# Refining a nanobody against an Ancylobacter DUF930 protein

The target was a DUF930 domain-containing protein from Ancylobacter: MIRATRMLSEQALDSPRSRGLRRSLATLAGDERMAQLCDLEAMEQVQAWNASFQPDRLVDYALSDTRMEGDTLVAHGGAFRSRRQWYEISFRCELDPSQRKVIGFAFHVGEAIPRDEWAIDNLAASR

The starting binder was a nanobody (VHH): QVQLQESGGGLVQAGGSLRLSCAASGNLFGLLRMGWYRQAPGKERELVAGILRNGRTGYADSVKGRFTISRDNAKNTVYLQMNSLKPEDTAVYYCAVRIVVDEENFGKYTYWGQGTQVTVSS

Predicted structure:
């Protein structure tokens, strides 16, 4: 388990590349907005943790549903894609009371998911 | 701890059917998925079919349309209905259950059955 010491999603959202995501977040319901913020944080944290990863997609419910514990989103069965390979990820993502930014994050990167298992996890082979 | 009881393997002619069963007992609180893997001689173990905690299913391409996985939640039993069997389906079939065993550190463990032989004759 890795506990992040610095949150990365706020700066990532300020990027010109994130203009579409910022607009989507402004229109989303609280639970969907929280999930997208947490997914962004997870991908940024994975890349910061190990630069050989270049996460470009994350499915936080791939292996099991997520759950909310107060203002903390818990994903035990997530998956992220990096360099055309899917990897398991689990995380806890703590949001502020307004649910506008991530204030705590802990995660674990699991093994690469074998390609023949992608169908059961509903993981696309393509974008 | 989780204990797995497999049944249903055997010898069948091509085109025939078999139904595998796997009863899981013990603490399934952290269940992520249950499934069936197979391993033919000289080949790597491969996922055949799985069912997630939330009921979603998935299949290997080689078995889609022929195999069906299902779960009886009251009995904690997973089934694999295998129809239109082919000689290339010959393998040892393993039931597997993956569970979160350490909530704090995201620790996971996979429990495996002992395997059951499925042999499809031409």

The site spanned a loop at target Y61 to D65, a helical stretch bearing D116, E117, I120 and D121, and a sheet surface around E88, S90 and R92, bordered by H76. The binder's CDR2 met the loop and helix, its R33 (CDR1) and L47 (framework) lay against the helix, and CDR3 covered the sheet. Numbering is sequential along each chain, with no antibody scheme applied. Every structure and binding effect described here was computed, not measured.

## 1. K108T

With K108T, the modelled complex seemed more loosely bound than the starting one. In CDR3, the lysine had hydrogen-bonded to target S90, whereas threonine found no lasting partner, probably because it was too short. Binder L52 also lost its packing against target I120.

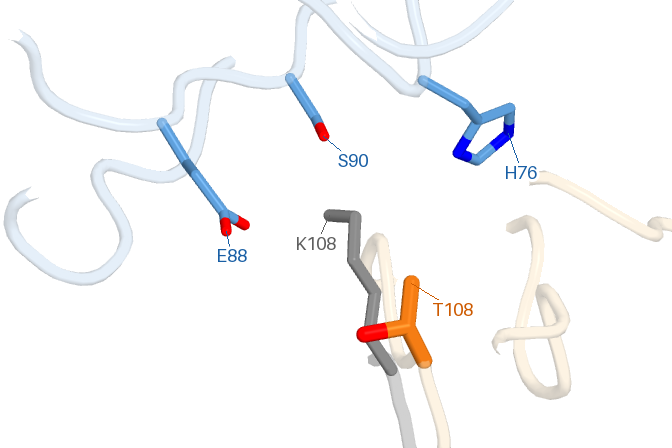
K108T beside target H76, E88 and S90, with the old side chain in gray, the new one in orange and target residues in blue. Throughout, dashed lines are the polar contacts of just the one model drawn; the discussion ignores those that don't recur across predictions.

## 2. V100R

The model suggested that V100R severely hindered recognition of the target. This CDR3 valine had rested against target H76, and with arginine the binder could not be placed reliably. A long, charged side chain may not have fitted there. The starting design remained the best so far.

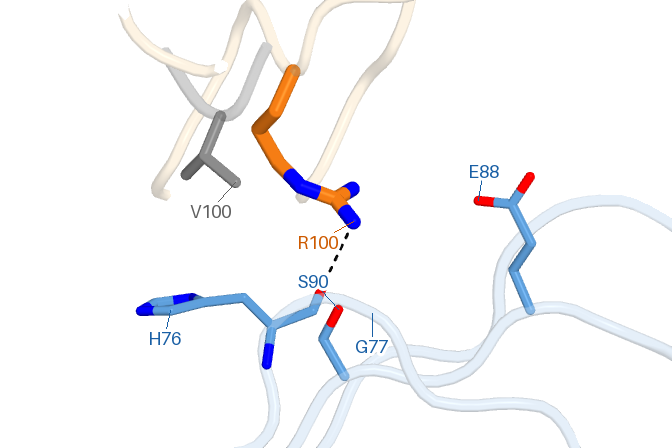
V100R with target H76, G77, E88 and S90.

## 3. L52N and R56N

Together, L52N and R56N were predicted to favor complex formation. In CDR2, L52 had packed against target L63 and I120. Asparagine kept the I120 contact and added hydrogen bonds to target D121 and the backbone of A62 and I120. Binder R56 had leaned on target Y61 and bonded to the backbone of Y61 and A62, while N56 only grazed target I120 and N122.

Nearby, binder R53 gained a main-chain hydrogen bond with target L63, and binder R33 and L47 settled against target E117 and D116, respectively. The new polar network was a plausible source of the gain, although neither mutation was tested alone. Both were carried forward.

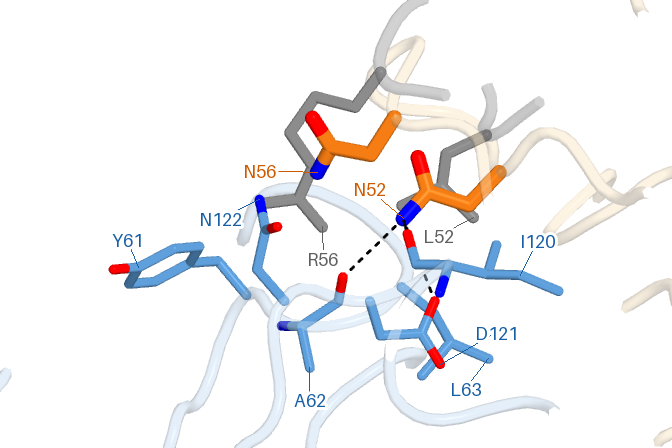
L52N and R56N with target Y61, A62, L63, I120, D121 and N122.

## 4. T57K

Once T57K was added to that design, predicted affinity was essentially unchanged. Threonine and lysine alike only brushed target A119 and I120, suggesting that this CDR2 side chain contributed little. The mutation was not kept.

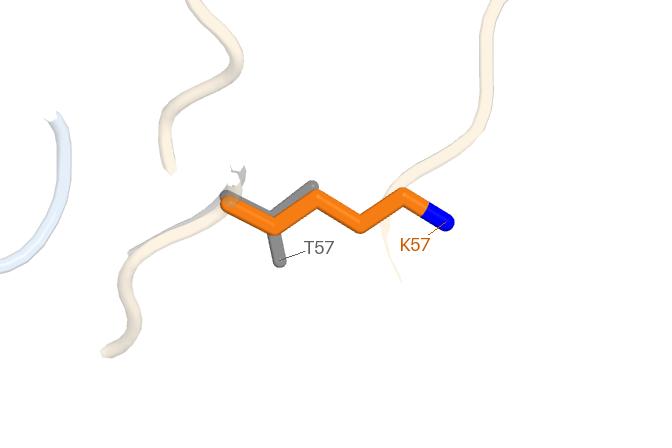
T57K, with no target residue near enough to be drawn.

## 5. N52E

Given N52E, the nanobody was expected to bind much worse than the best design so far. Glutamate packed against target L63 and I120, but lost the asparagine's hydrogen bonds and put a negative charge beside target D121. The main-chain bond from binder R53 to target L63 also disappeared. Repulsion and the missing amide donor probably outweighed new contacts between binder K108 and target H76.

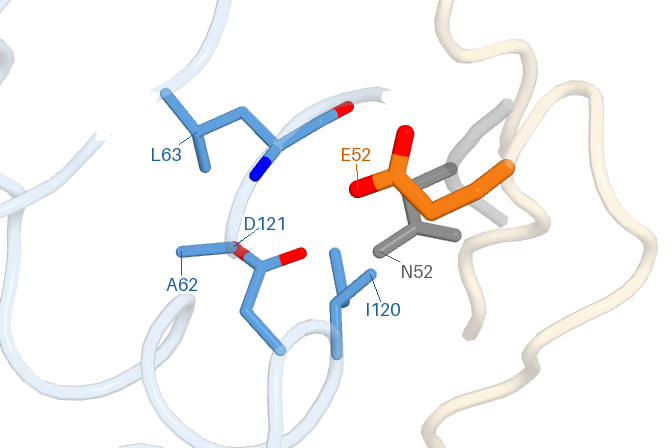
N52E with target A62, L63, I120 and D121.

## 6. G50Y and N54Q

Engineered into the best design so far, G50Y and N54Q greatly loosened predicted binding. In CDR2, G50 had just reached target I120, while N54 had bonded to the backbone of target Y61 and D65 and lain against S64. The variant gave no trustworthy binding geometry. The tyrosine may have crowded the helix, or the longer amide may have missed the loop, but the two effects could not be separated.

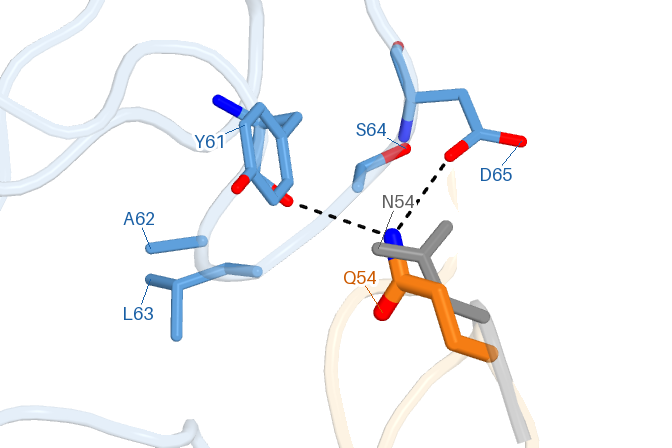
N54Q with the target loop from Y61 to D65.

## 7. N52I

With N52I, the computed complex seemed less tightly bound than the best design so far. Isoleucine touched target L63 but could not replace the hydrogen bonds to A62, I120 and D121. Binder R53 and N54 also lost their bonds to the backbone of target L63 and Y61, respectively. This suggested that the asparagine helped hold its CDR2 neighbors in register.

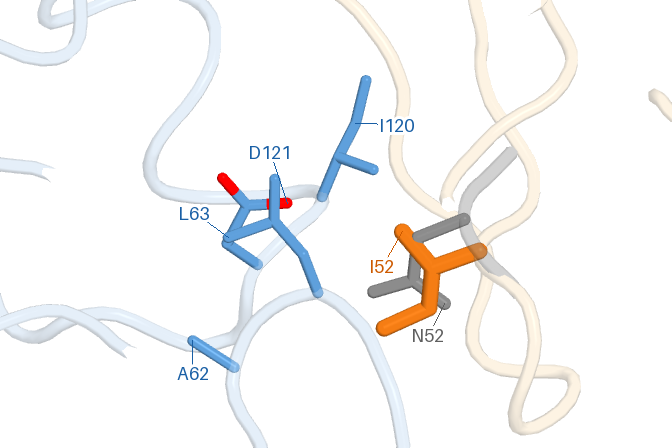
N52I with target A62, L63, I120 and D121.

## 8. R98Y

The model suggested that R98Y enhanced recognition of the target. At the base of CDR3, arginine had formed a salt bridge with target E88. Tyrosine hydrogen-bonded to that same residue and packed against both it and L63, although binder R33 lost its packing on target E117. The ring apparently suited a spot where a leucine and a carboxylate both lay within reach. R98Y joined L52N and R56N in the best design so far.

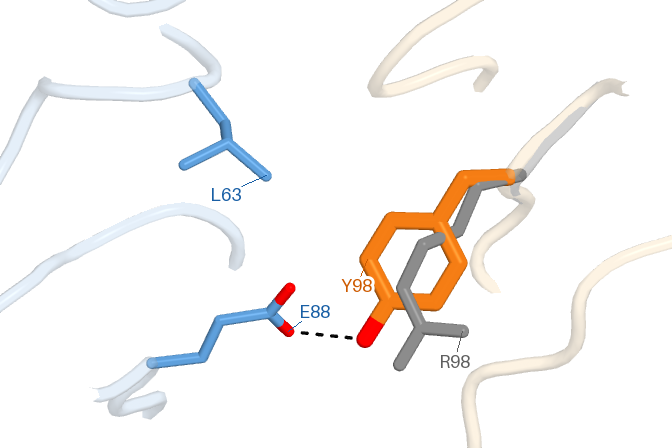
R98Y with target L63 and E88.

## 9. F106Y

F106Y was predicted to strongly disfavor complex formation. This CDR3 phenylalanine had nestled among target M1, H76, S90, F91, R92, A106, F107 and H108, of which tyrosine retained only M1, H76 and S90. Binder V100 lost its packing on target H76, and binder N52 and R53 lost contacts with target L63.

The pocket probably could not accommodate the hydroxyl, so the ring shifted. A new salt bridge from binder K108 to target E88 did not compensate.

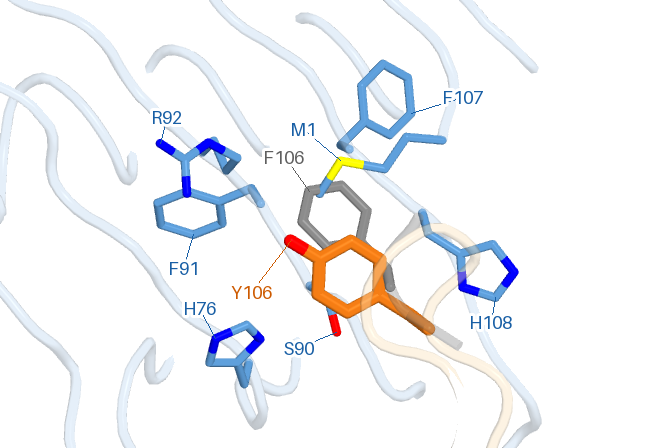
F106Y with target M1, H76, S90, F91, R92, F107 and H108.

## 10. N52Y

Once N52Y was in the sequence, computed affinity was far lower. Tyrosine kept the packing against target L63 that asparagine made in this background, but none of the hydrogen bonds to A62, I120 and D121. Binder R33 lost its salt bridge to target D121, binder N54 its bond to the target D65 backbone, and binder L32 its contact with target L63. The bulky ring may have pushed these neighbors out of place.

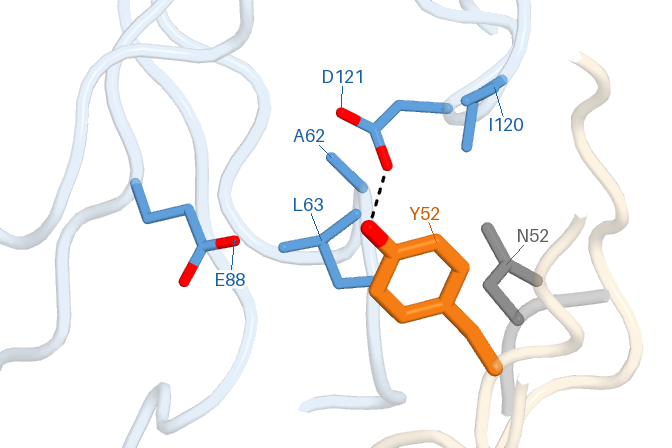
N52Y with target A62, L63, E88, I120 and D121.

## 11. G50L

Given G50L, the nanobody was predicted to bind the target much worse. Where glycine had only skimmed target I120, leucine packed against E117 and I120, and binder L47 lost its hold on those same residues. The new side chain seemed to displace an existing framework contact with the helix.

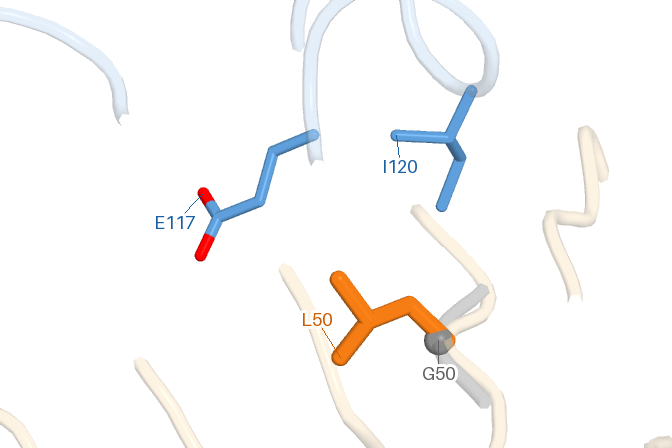
G50L with target E117 and I120.

## 12. N54H and K108S

Introduced into the best design so far, N54H and K108S sharply weakened modelled binding. Binder N54 had bonded to the backbone of target Y61 and D65, and binder K108 to target S90. No dependable arrangement of the complex emerged, so the new contacts were unknown. Histidine may have fitted the loop poorly and serine may have fallen short of the sheet, but neither could be singled out.

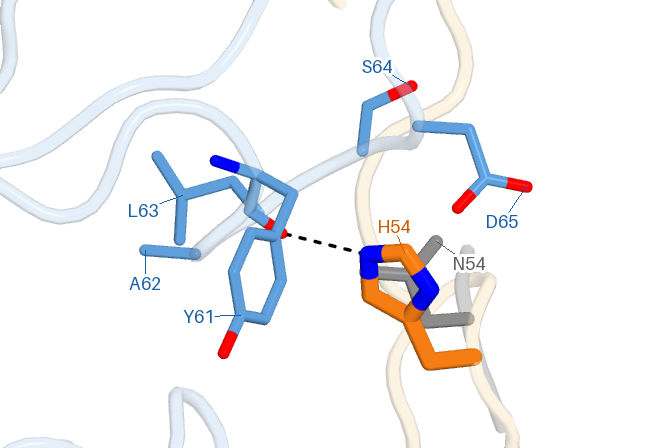
N54H with the target loop from Y61 to D65.

## 13. K108R

With K108R, the predicted complex seemed far more loosely bound. Arginine kept the hydrogen bond to target S90, and added a bond to the H76 backbone along with packing and a salt bridge at E88. However, binder N52 and Y98 both lost their packing on target L63, as did binder V100 on target H76. Making room for the larger guanidinium group may have cost more across the interface than it gained locally.

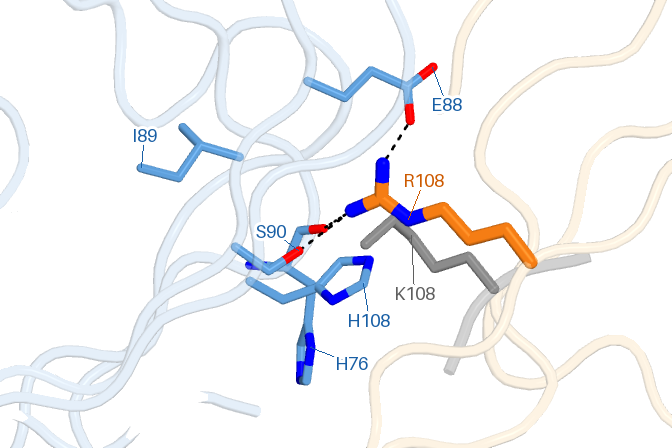
K108R with target H76, E88, I89, S90 and H108.

## 14. G107K

The model suggested that G107K improved recognition of the target. Neither glycine nor lysine made a persistent target contact from this CDR3 position. Next door, binder K108 gained a salt bridge to target E88, while binder E103 came near the like-charged target E69. The benefit was presumably indirect, perhaps through a stiffer loop, though the contacts did not establish that. G107K was carried forward.

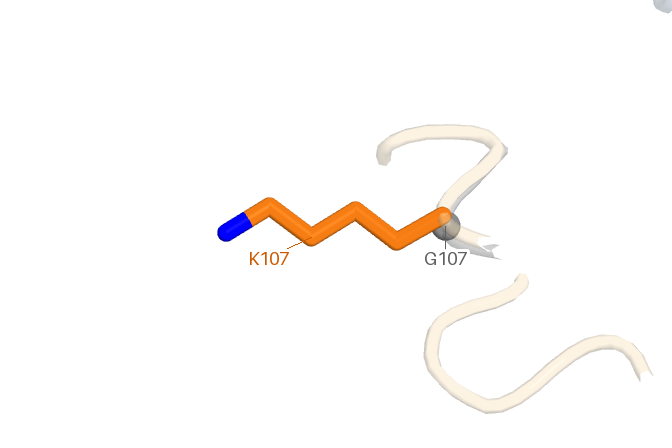
G107K, with no target residue near enough to be drawn.

## 15. G50A

G50A was predicted to disfavor complex formation by a wide margin. Alanine packed against target I120, which glycine had scarcely reached, and binder N52 gained packing there too. These contacts did not explain the loss. Since every variant with a side chain at binder position 50 fared much worse, glycine may have allowed a close approach or backbone shape that the others could not.

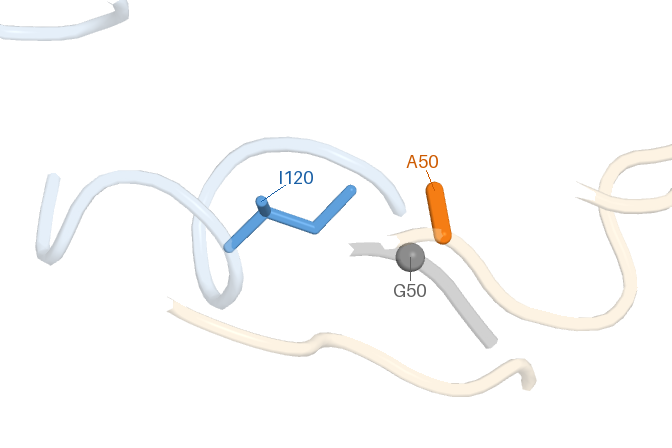
G50A with target I120.

## The resulting design

The best design overall came from variant 14 and carried L52N, R56N, R98Y and G107K. It was predicted to bind far better than the starting nanobody, and its interface was modelled with confidence.

Its sequence was: QVQLQESGGGLVQAGGSLRLSCAASGNLFGLLRMGWYRQAPGKERELVAGINRNGNTGYADSVKGRFTISRDNAKNTVYLQMNSLKPEDTAVYYCAVYIVVDEENFKKYTYWGQGTQVTVSS

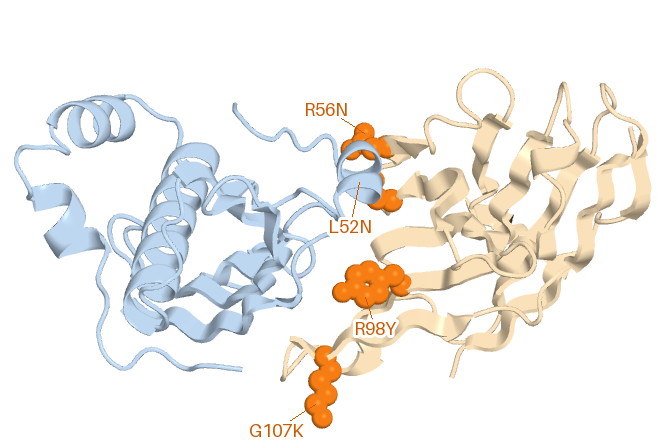
The whole final complex, with the target in pale blue, the binder in pale orange and the side chains changed by L52N, R56N, R98Y and G107K as orange spheres.

## What this target wants from a binder

At the target's loop and helix, the predictions favored short amides in CDR2. Binder N52 linked target A62, I120 and D121, and acidic, aliphatic and aromatic replacements all did worse. Binder N54 held the loop backbone, although it was never changed alone. Binder R33 paired with target E117 and D121, and binder L47 packed along the helix.

On the sheet side, the favored binder had F106 in the pocket, compact V100 against target H76, Y98 spanning target L63 and E88, and K108 reaching target E88 and S90. Lysine was preferred to glycine at binder position 107 despite making no steady contact.

The predictions argued against adding a side chain at binder position 50, a hydroxyl at 106 or an arginine at 100, and against shortening or enlarging binder K108. They generally disfavored new local contacts that came at the expense of established packing across the interface.